A methionine on one of the target's helices sat in a patch of nonpolar side chains, right beside the open edge of a β-strand. That was the site on this short chain dehydrogenase, and the binder was an 89-residue minibinder. Every structure and every effect on binding here was computed, not measured.

Target sequence: MIGLYQPGYGVYAATKAAVEAMTHILAKELGSRRITVNAVAPGPVETRLFLEGKSEQQVRAIAAMNPFGRLGQPDDIAGIVAFLTGRDGGWVNGQVIRANGGVV

Starting binder: GDDDDDDDNSIVFLLFDDDGEFPPFEASLSRGRARRLLVFSPETGRLTFYRRPRNGRRFRPLAVAPSPIETAAELLAVAREFLAAAEAQ

The binder's first strand paired with the target's edge, with Asn9, Ile11, Phe13 and Leu15 making backbone hydrogen bonds to target Thr36, Asn38 and Val40. On one side, its third helix covered the methionine, target Met22; on the other, its second helix lay against target Val45, Pro74 and Val81. Each trial modified the best design so far, the parent, and substitutions were carried forward only where I say so.

The p.Ser10Ile variant showed poorer predicted binding. Binder Ser10, at the start of the pairing strand, had rested against target Thr85, whereas isoleucine only grazed target Thr36. The binder shifted and lost backbone hydrogen bonds to target Thr36 and Asn38, suggesting that the bulkier side chain disturbed the pairing.

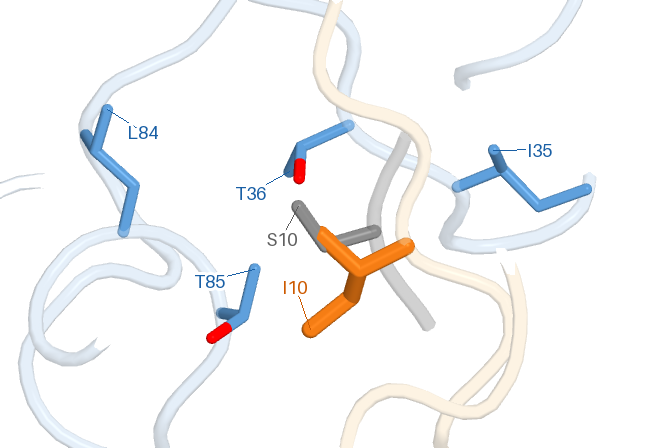
The p.Ser10Ile substitution, with the old side chain gray, the new one orange, and target Ile35, Thr36, Leu84 and Thr85 blue. Each close-up shows one of several predicted models, with close polar atoms joined by dashes; only those that persist from model to model count as bonds in the text.

With p.Val12Phe, the binder's predicted affinity fell. Valine had lain against target Val81, but the ring hardly reached target Asn38, and neighbouring binder Ile11 lost its backbone bond to that residue. The space beside the strand was probably too tight for an aromatic group.

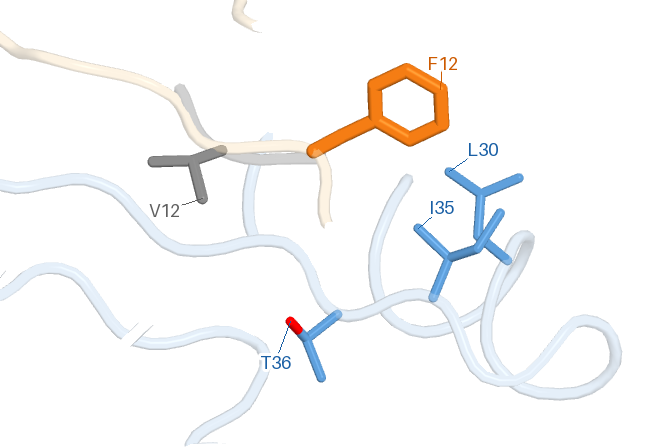
The p.Val12Phe site near target Leu30, Ile35 and Thr36, with the old binder laid onto the new pose.

Versus the parent, p.Glu87Lys was predicted to bind worse. Glu87, at the end of the binder's third helix, had formed a salt bridge with target Arg33. Lysine still touched that arginine, but put two positive charges together, the likely source of the penalty.

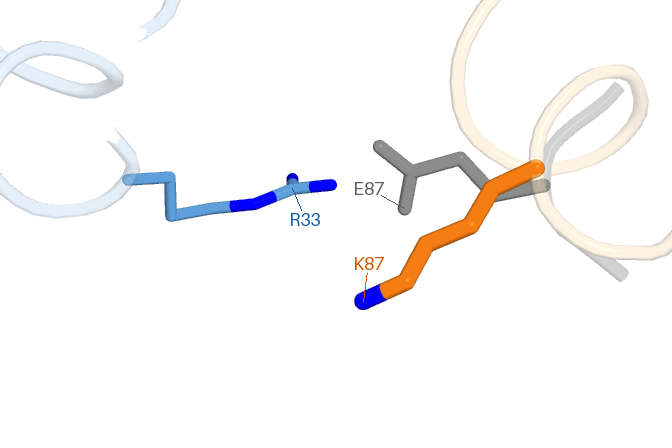
The p.Glu87Lys substitution beside target Arg33.

The p.Val12Glu variant showed weaker binding in the model. Glutamate traded the nonpolar contact with target Val81 for hydrogen bonds to target Thr36 and Asn38 and a contact with Thr85. The binder moved, and its Asn9 lost a backbone bond. The new polar contacts apparently could not replace valine's fit.

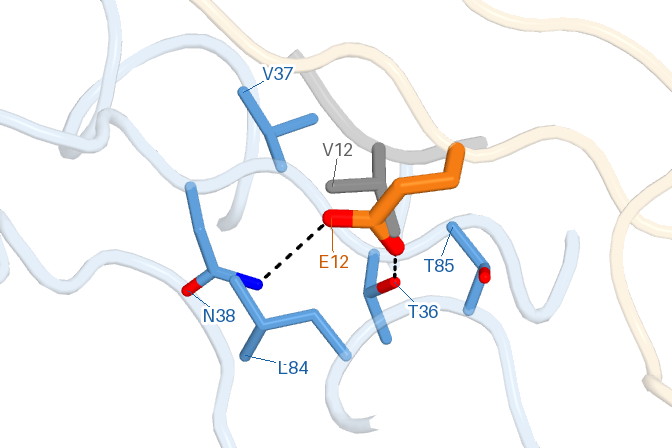
The p.Val12Glu site with target Thr36, Asn38 and Thr85, the old binder overlaid on the new pose.

The binder was next modified through p.Leu15Ala/p.Thr71His, and its computed affinity fell. Binder Leu15 had nestled against target Val19 and Ala41, while Thr71, in a binder loop, had no steady partner. The variant could not be placed reliably on the target. Lost leucine packing was a plausible cause, but the two substitutions were not separated.

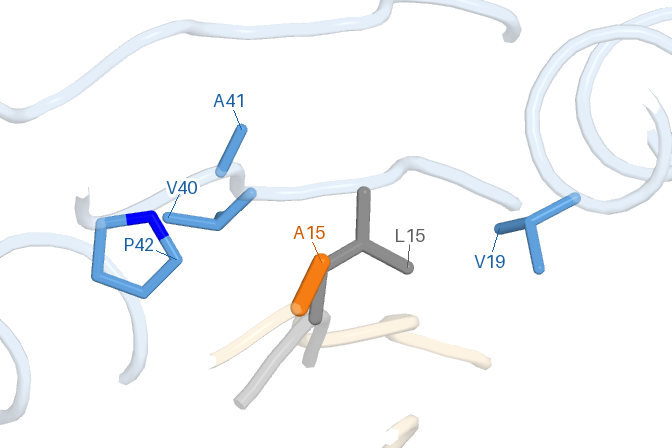
The p.Leu15Ala substitution with target Val19, Val40, Ala41 and Pro42.

Compared with the parent, p.Asp18Gln was expected to bind worse. Asp18, in the loop after the pairing strand, had only brushed target Leu49 and Phe50. Glutamine settled against Phe50, but the binder shifted and its Ala34 lost a backbone hydrogen bond to target Thr85. The contacts offered no clear explanation.

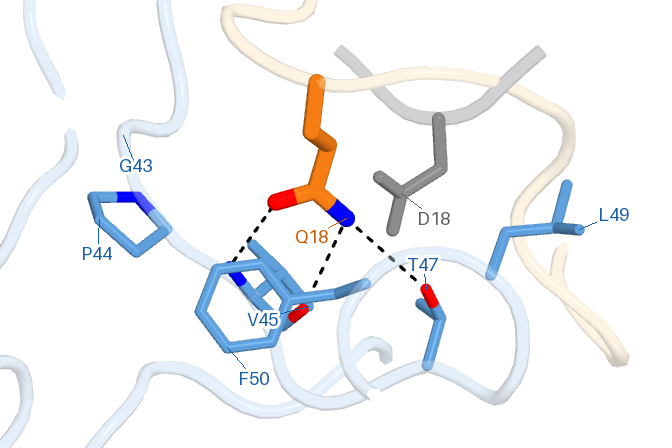
The p.Asp18Gln substitution near target Thr47, Leu49 and Phe50.

The p.Asp17Phe/p.Leu83Glu variant showed poorer predicted binding. Binder loop position 17, previously without a steady contact, now met target Lys16, Val19 and Ala41. Third-helix position 83 went from skimming target Leu26 to a salt bridge with target Arg33. However, the binder moved and the start of its strand lost contacts, which may have outweighed both gains.

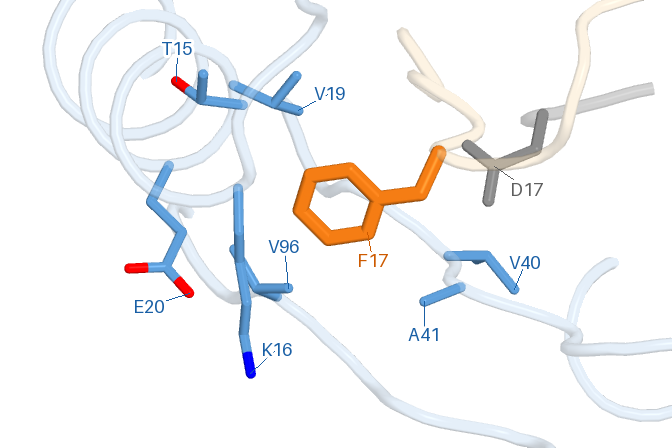
The p.Asp17Phe site with target Lys16, Val19 and Ala41, the old binder overlaid on the new pose.

With p.Leu15His, modelled affinity dropped. Leucine's fit against target Val19 and Ala41 gave way to a complex with no dependable arrangement, as in the trial containing alanine there. This suggested that the spot needed a side chain both nonpolar and large enough to fill it.

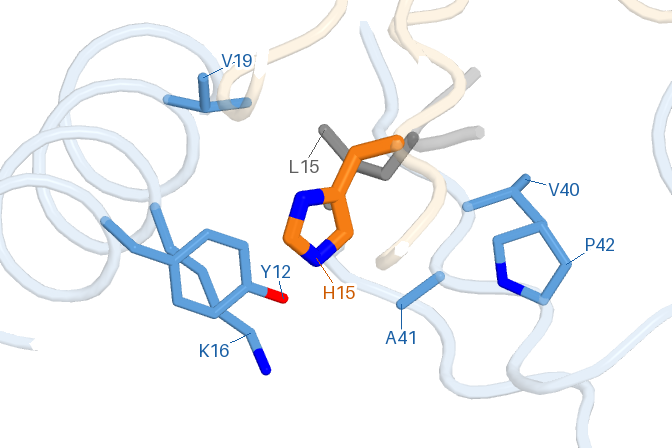
The p.Leu15His substitution with target Lys16, Val19 and Ala41.

Versus the parent, p.Asn9Arg was predicted to bind better, and it was carried forward. This loop residue kept its backbone bond to target Thr36. Next door, binder Ser10 gained a hydrogen bond to the backbone of target Leu84, while contacts elsewhere were lost. The arginine side chain found no partner, so the reason for the gain was unclear.

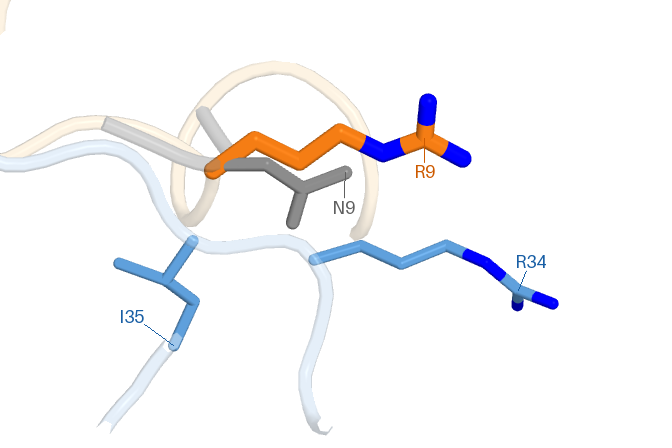
The p.Asn9Arg substitution beside target Arg34 and Ile35.

The p.Ser10Arg variant showed poorer computed binding. Arginine kept serine's contacts with target Leu84 and Thr85, but exchanged a hydrogen bond to target Thr36 for one to the Gly86 backbone. Binder Val12 also came off target Val81. As with isoleucine, a larger residue here seemed to unsettle its neighbours.

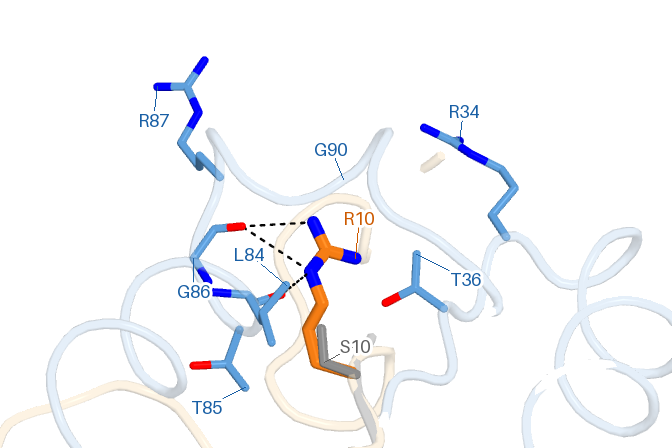
The p.Ser10Arg substitution with target Thr36, Leu84, Thr85 and Gly86.

The binder was then modified through p.Phe13Val/p.Phe25Tyr, and its predicted affinity rose greatly; both were kept. On the strand, Val13 retained the backbone bonds and the contacts with target Met22 and Ala39, but gave up Leu26 and Val37. On the second helix, Tyr25 met target Val45, Pro74 and Ile77, just as phenylalanine had. Valine favors strands and tyrosine suits a partly exposed edge, but the contacts did not explain so large a gain, and neither substitution was tested alone.

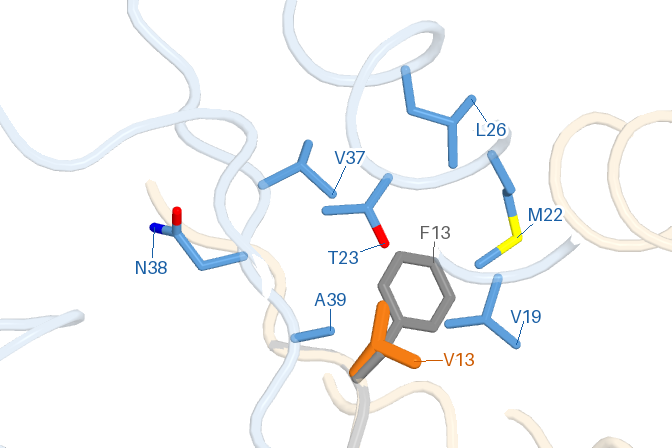
The p.Phe13Val substitution with target Met22, Leu26, Val37 and Ala39.

Against this new parent, p.Pro24Lys/p.Arg31Asp bound worse in the model. In the binder's second helix, Pro24 had leaned on target Thr47 and Arg31 had just reached target Asp75. Neither replacement held a steady contact. Lysine near target Arg48 and aspartate near Asp75 could each have been repelled.

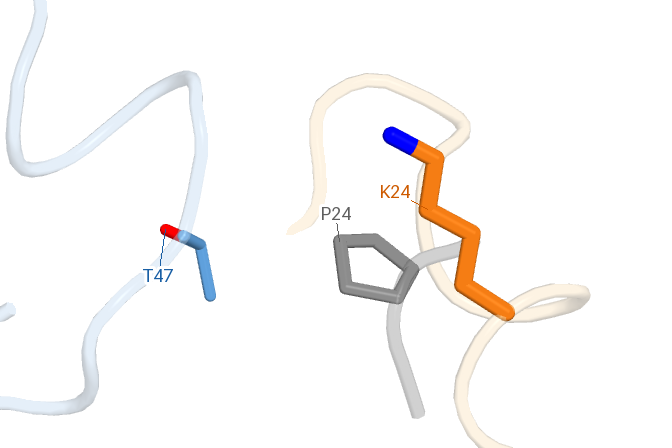
The p.Pro24Lys substitution near target Thr47.

The p.Leu76Pro variant showed poorer predicted binding. Binder Leu76 had covered target Met22, Ile25 and Leu26, whereas proline reached only Ala21 and Met22. Binder Ala72 also slipped from target Ala18 to Ala14. Proline lacks a backbone NH, so it probably distorted the third helix as well as covering less of the patch.

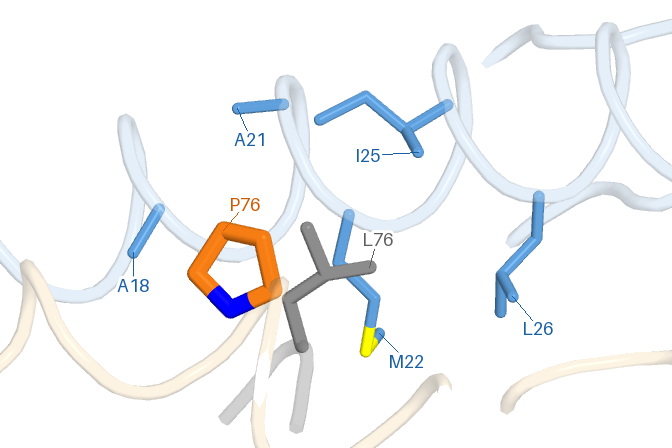
The p.Leu76Pro substitution with target Ala21, Met22, Ile25 and Leu26.

With p.Pro24Glu, computed affinity rose, and this variant became the parent. Glutamate kept the contact with target Thr47, lay along target Arg48 and hydrogen-bonded to its backbone. A negative charge plausibly suited that neighbourhood, consistent with the lysine trial, although no salt bridge appeared.

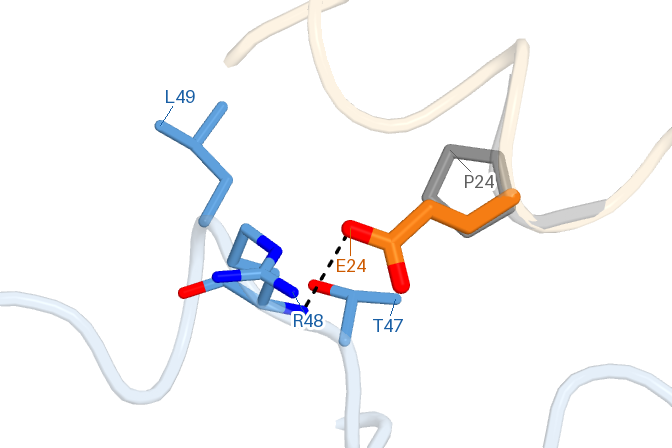
The p.Pro24Glu substitution with target Thr47, Arg48 and Leu49.

Versus the parent, p.Ser28His/p.Leu83Ile was predicted to bind about equally well. In the second helix, histidine reproduced serine's packing against target Pro74 and Asp75 and its hydrogen bond to Asp75. In the third, isoleucine touched target Leu26 as leucine had.

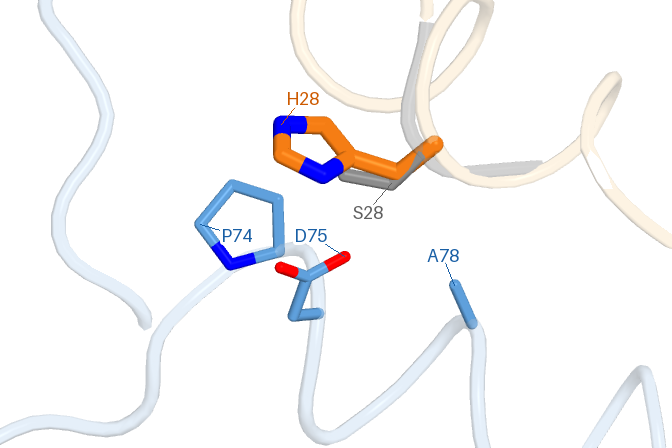
The p.Ser28His substitution with target Pro74, Asp75 and Ala78.

The p.Arg9Asp/p.Leu75Ala variant showed roughly unchanged predicted binding. Binder Asp9 lost the backbone bond to target Thr36 and merely brushed Ile35. In the third helix, Ala75 still met target Met22 but no longer reached Ala18 or Val19. Binder Ser10 gained a hydrogen bond to target Thr36, though the contacts did not explain why the losses cost so little.

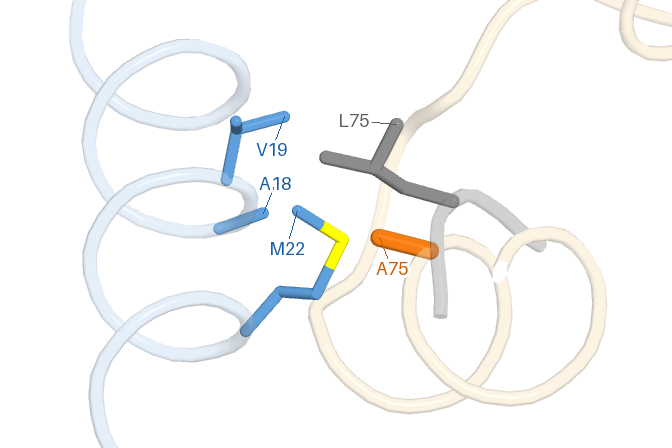
The p.Leu75Ala substitution with target Ala18, Val19 and Met22.

The binder was modified through p.Ser28His alone, and its computed affinity held about steady. The same contacts with target Pro74 and Asp75 survived, so either hydrogen-bonding side chain seemed adequate. This also suggested that the earlier pairing with p.Leu83Ile had not hidden two opposing effects.

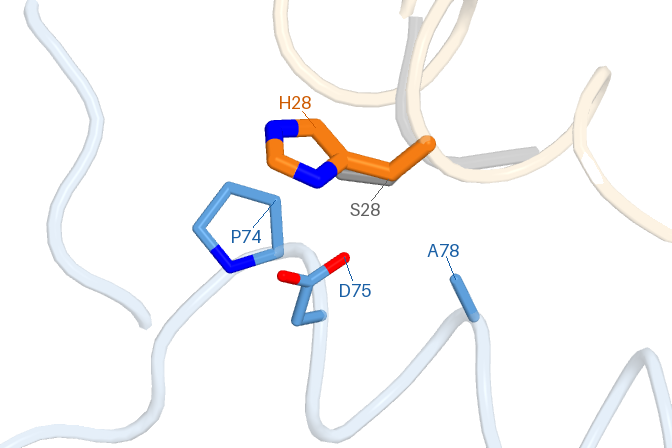
The lone p.Ser28His substitution beside target Pro74, Asp75 and Ala78.

Versus the parent, p.Asp18Arg/p.Leu83Ile was expected to bind about as well. Arginine kept aspartate's contact with target Leu49 and added a hydrogen bond to its backbone, while isoleucine reached target Leu30 as well as Leu26. Binder Ile11 came away from target Val37, perhaps offsetting those additions.

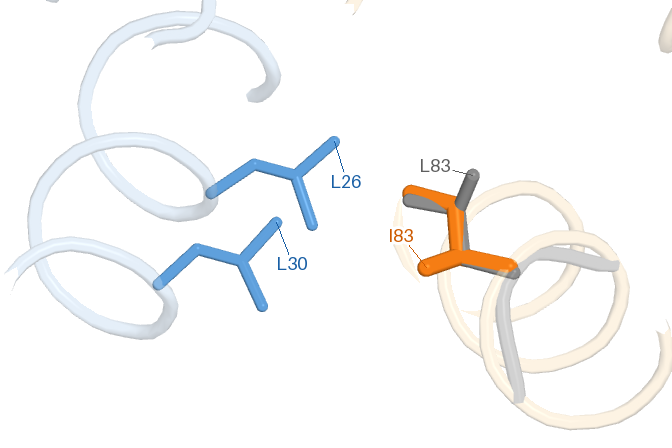
The p.Leu83Ile substitution with target Leu26 and Leu30.

The p.Pro42Arg variant showed essentially unchanged modelled binding. This binder loop residue moved its contact from target Thr15 to Tyr12, a helical turn away, in what appeared to be an even exchange.

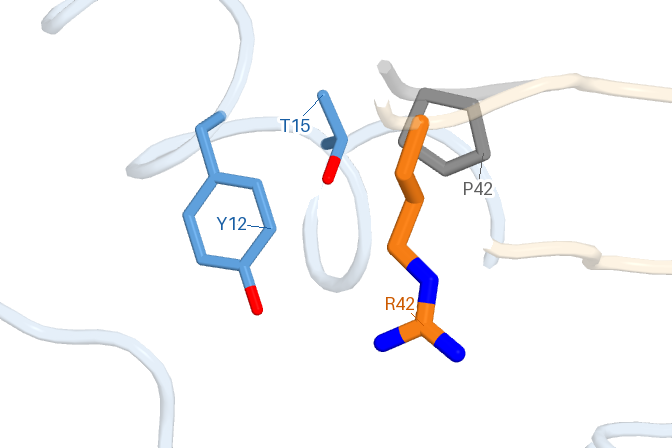
The p.Pro42Arg substitution with target Tyr12 and Thr15.

The best design overall carried p.Asn9Arg/p.Phe13Val/p.Pro24Glu/p.Phe25Tyr. It was predicted to bind far better than the starting binder, and its interface was modelled with confidence.

Final binder: GDDDDDDDRSIVVLLFDDDGEFPEYEASLSRGRARRLLVFSPETGRLTFYRRPRNGRRFRPLAVAPSPIETAAELLAVAREFLAAAEAQ

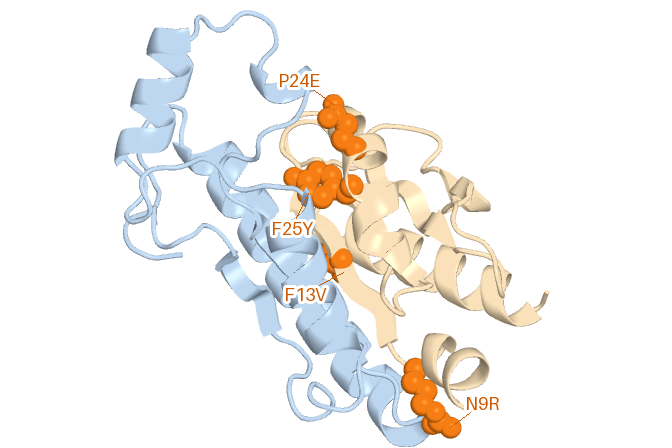
The whole final complex, with the target pale blue, the binder pale orange, and the side chains that differ from the start as orange spheres.

The predictions favored a binder strand paired with target Thr36, Asn38 and Val40, carrying a small serine at position 10, branched nonpolar residues at 11 to 13, and leucine at 15 against target Val19 and Ala41. Beside it, they favored nonpolar cover from both helices: binder Leu76 over target Met22, Ile25 and Leu26, and an aromatic ring at 25 against target Val45, Pro74 and Ile77, with Tyr25 supported only jointly with Val13. At the rim, they preferred binder Arg9 to asparagine, glutamate at 24 beside target Arg48, and glutamate at 87 opposite target Arg33, while binder positions 28 and 42 tolerated the alternatives tried. They argued against bulk at binder position 10, a ring or a charge at 12, histidine at 15, proline at 76, and a positive charge facing target Arg33.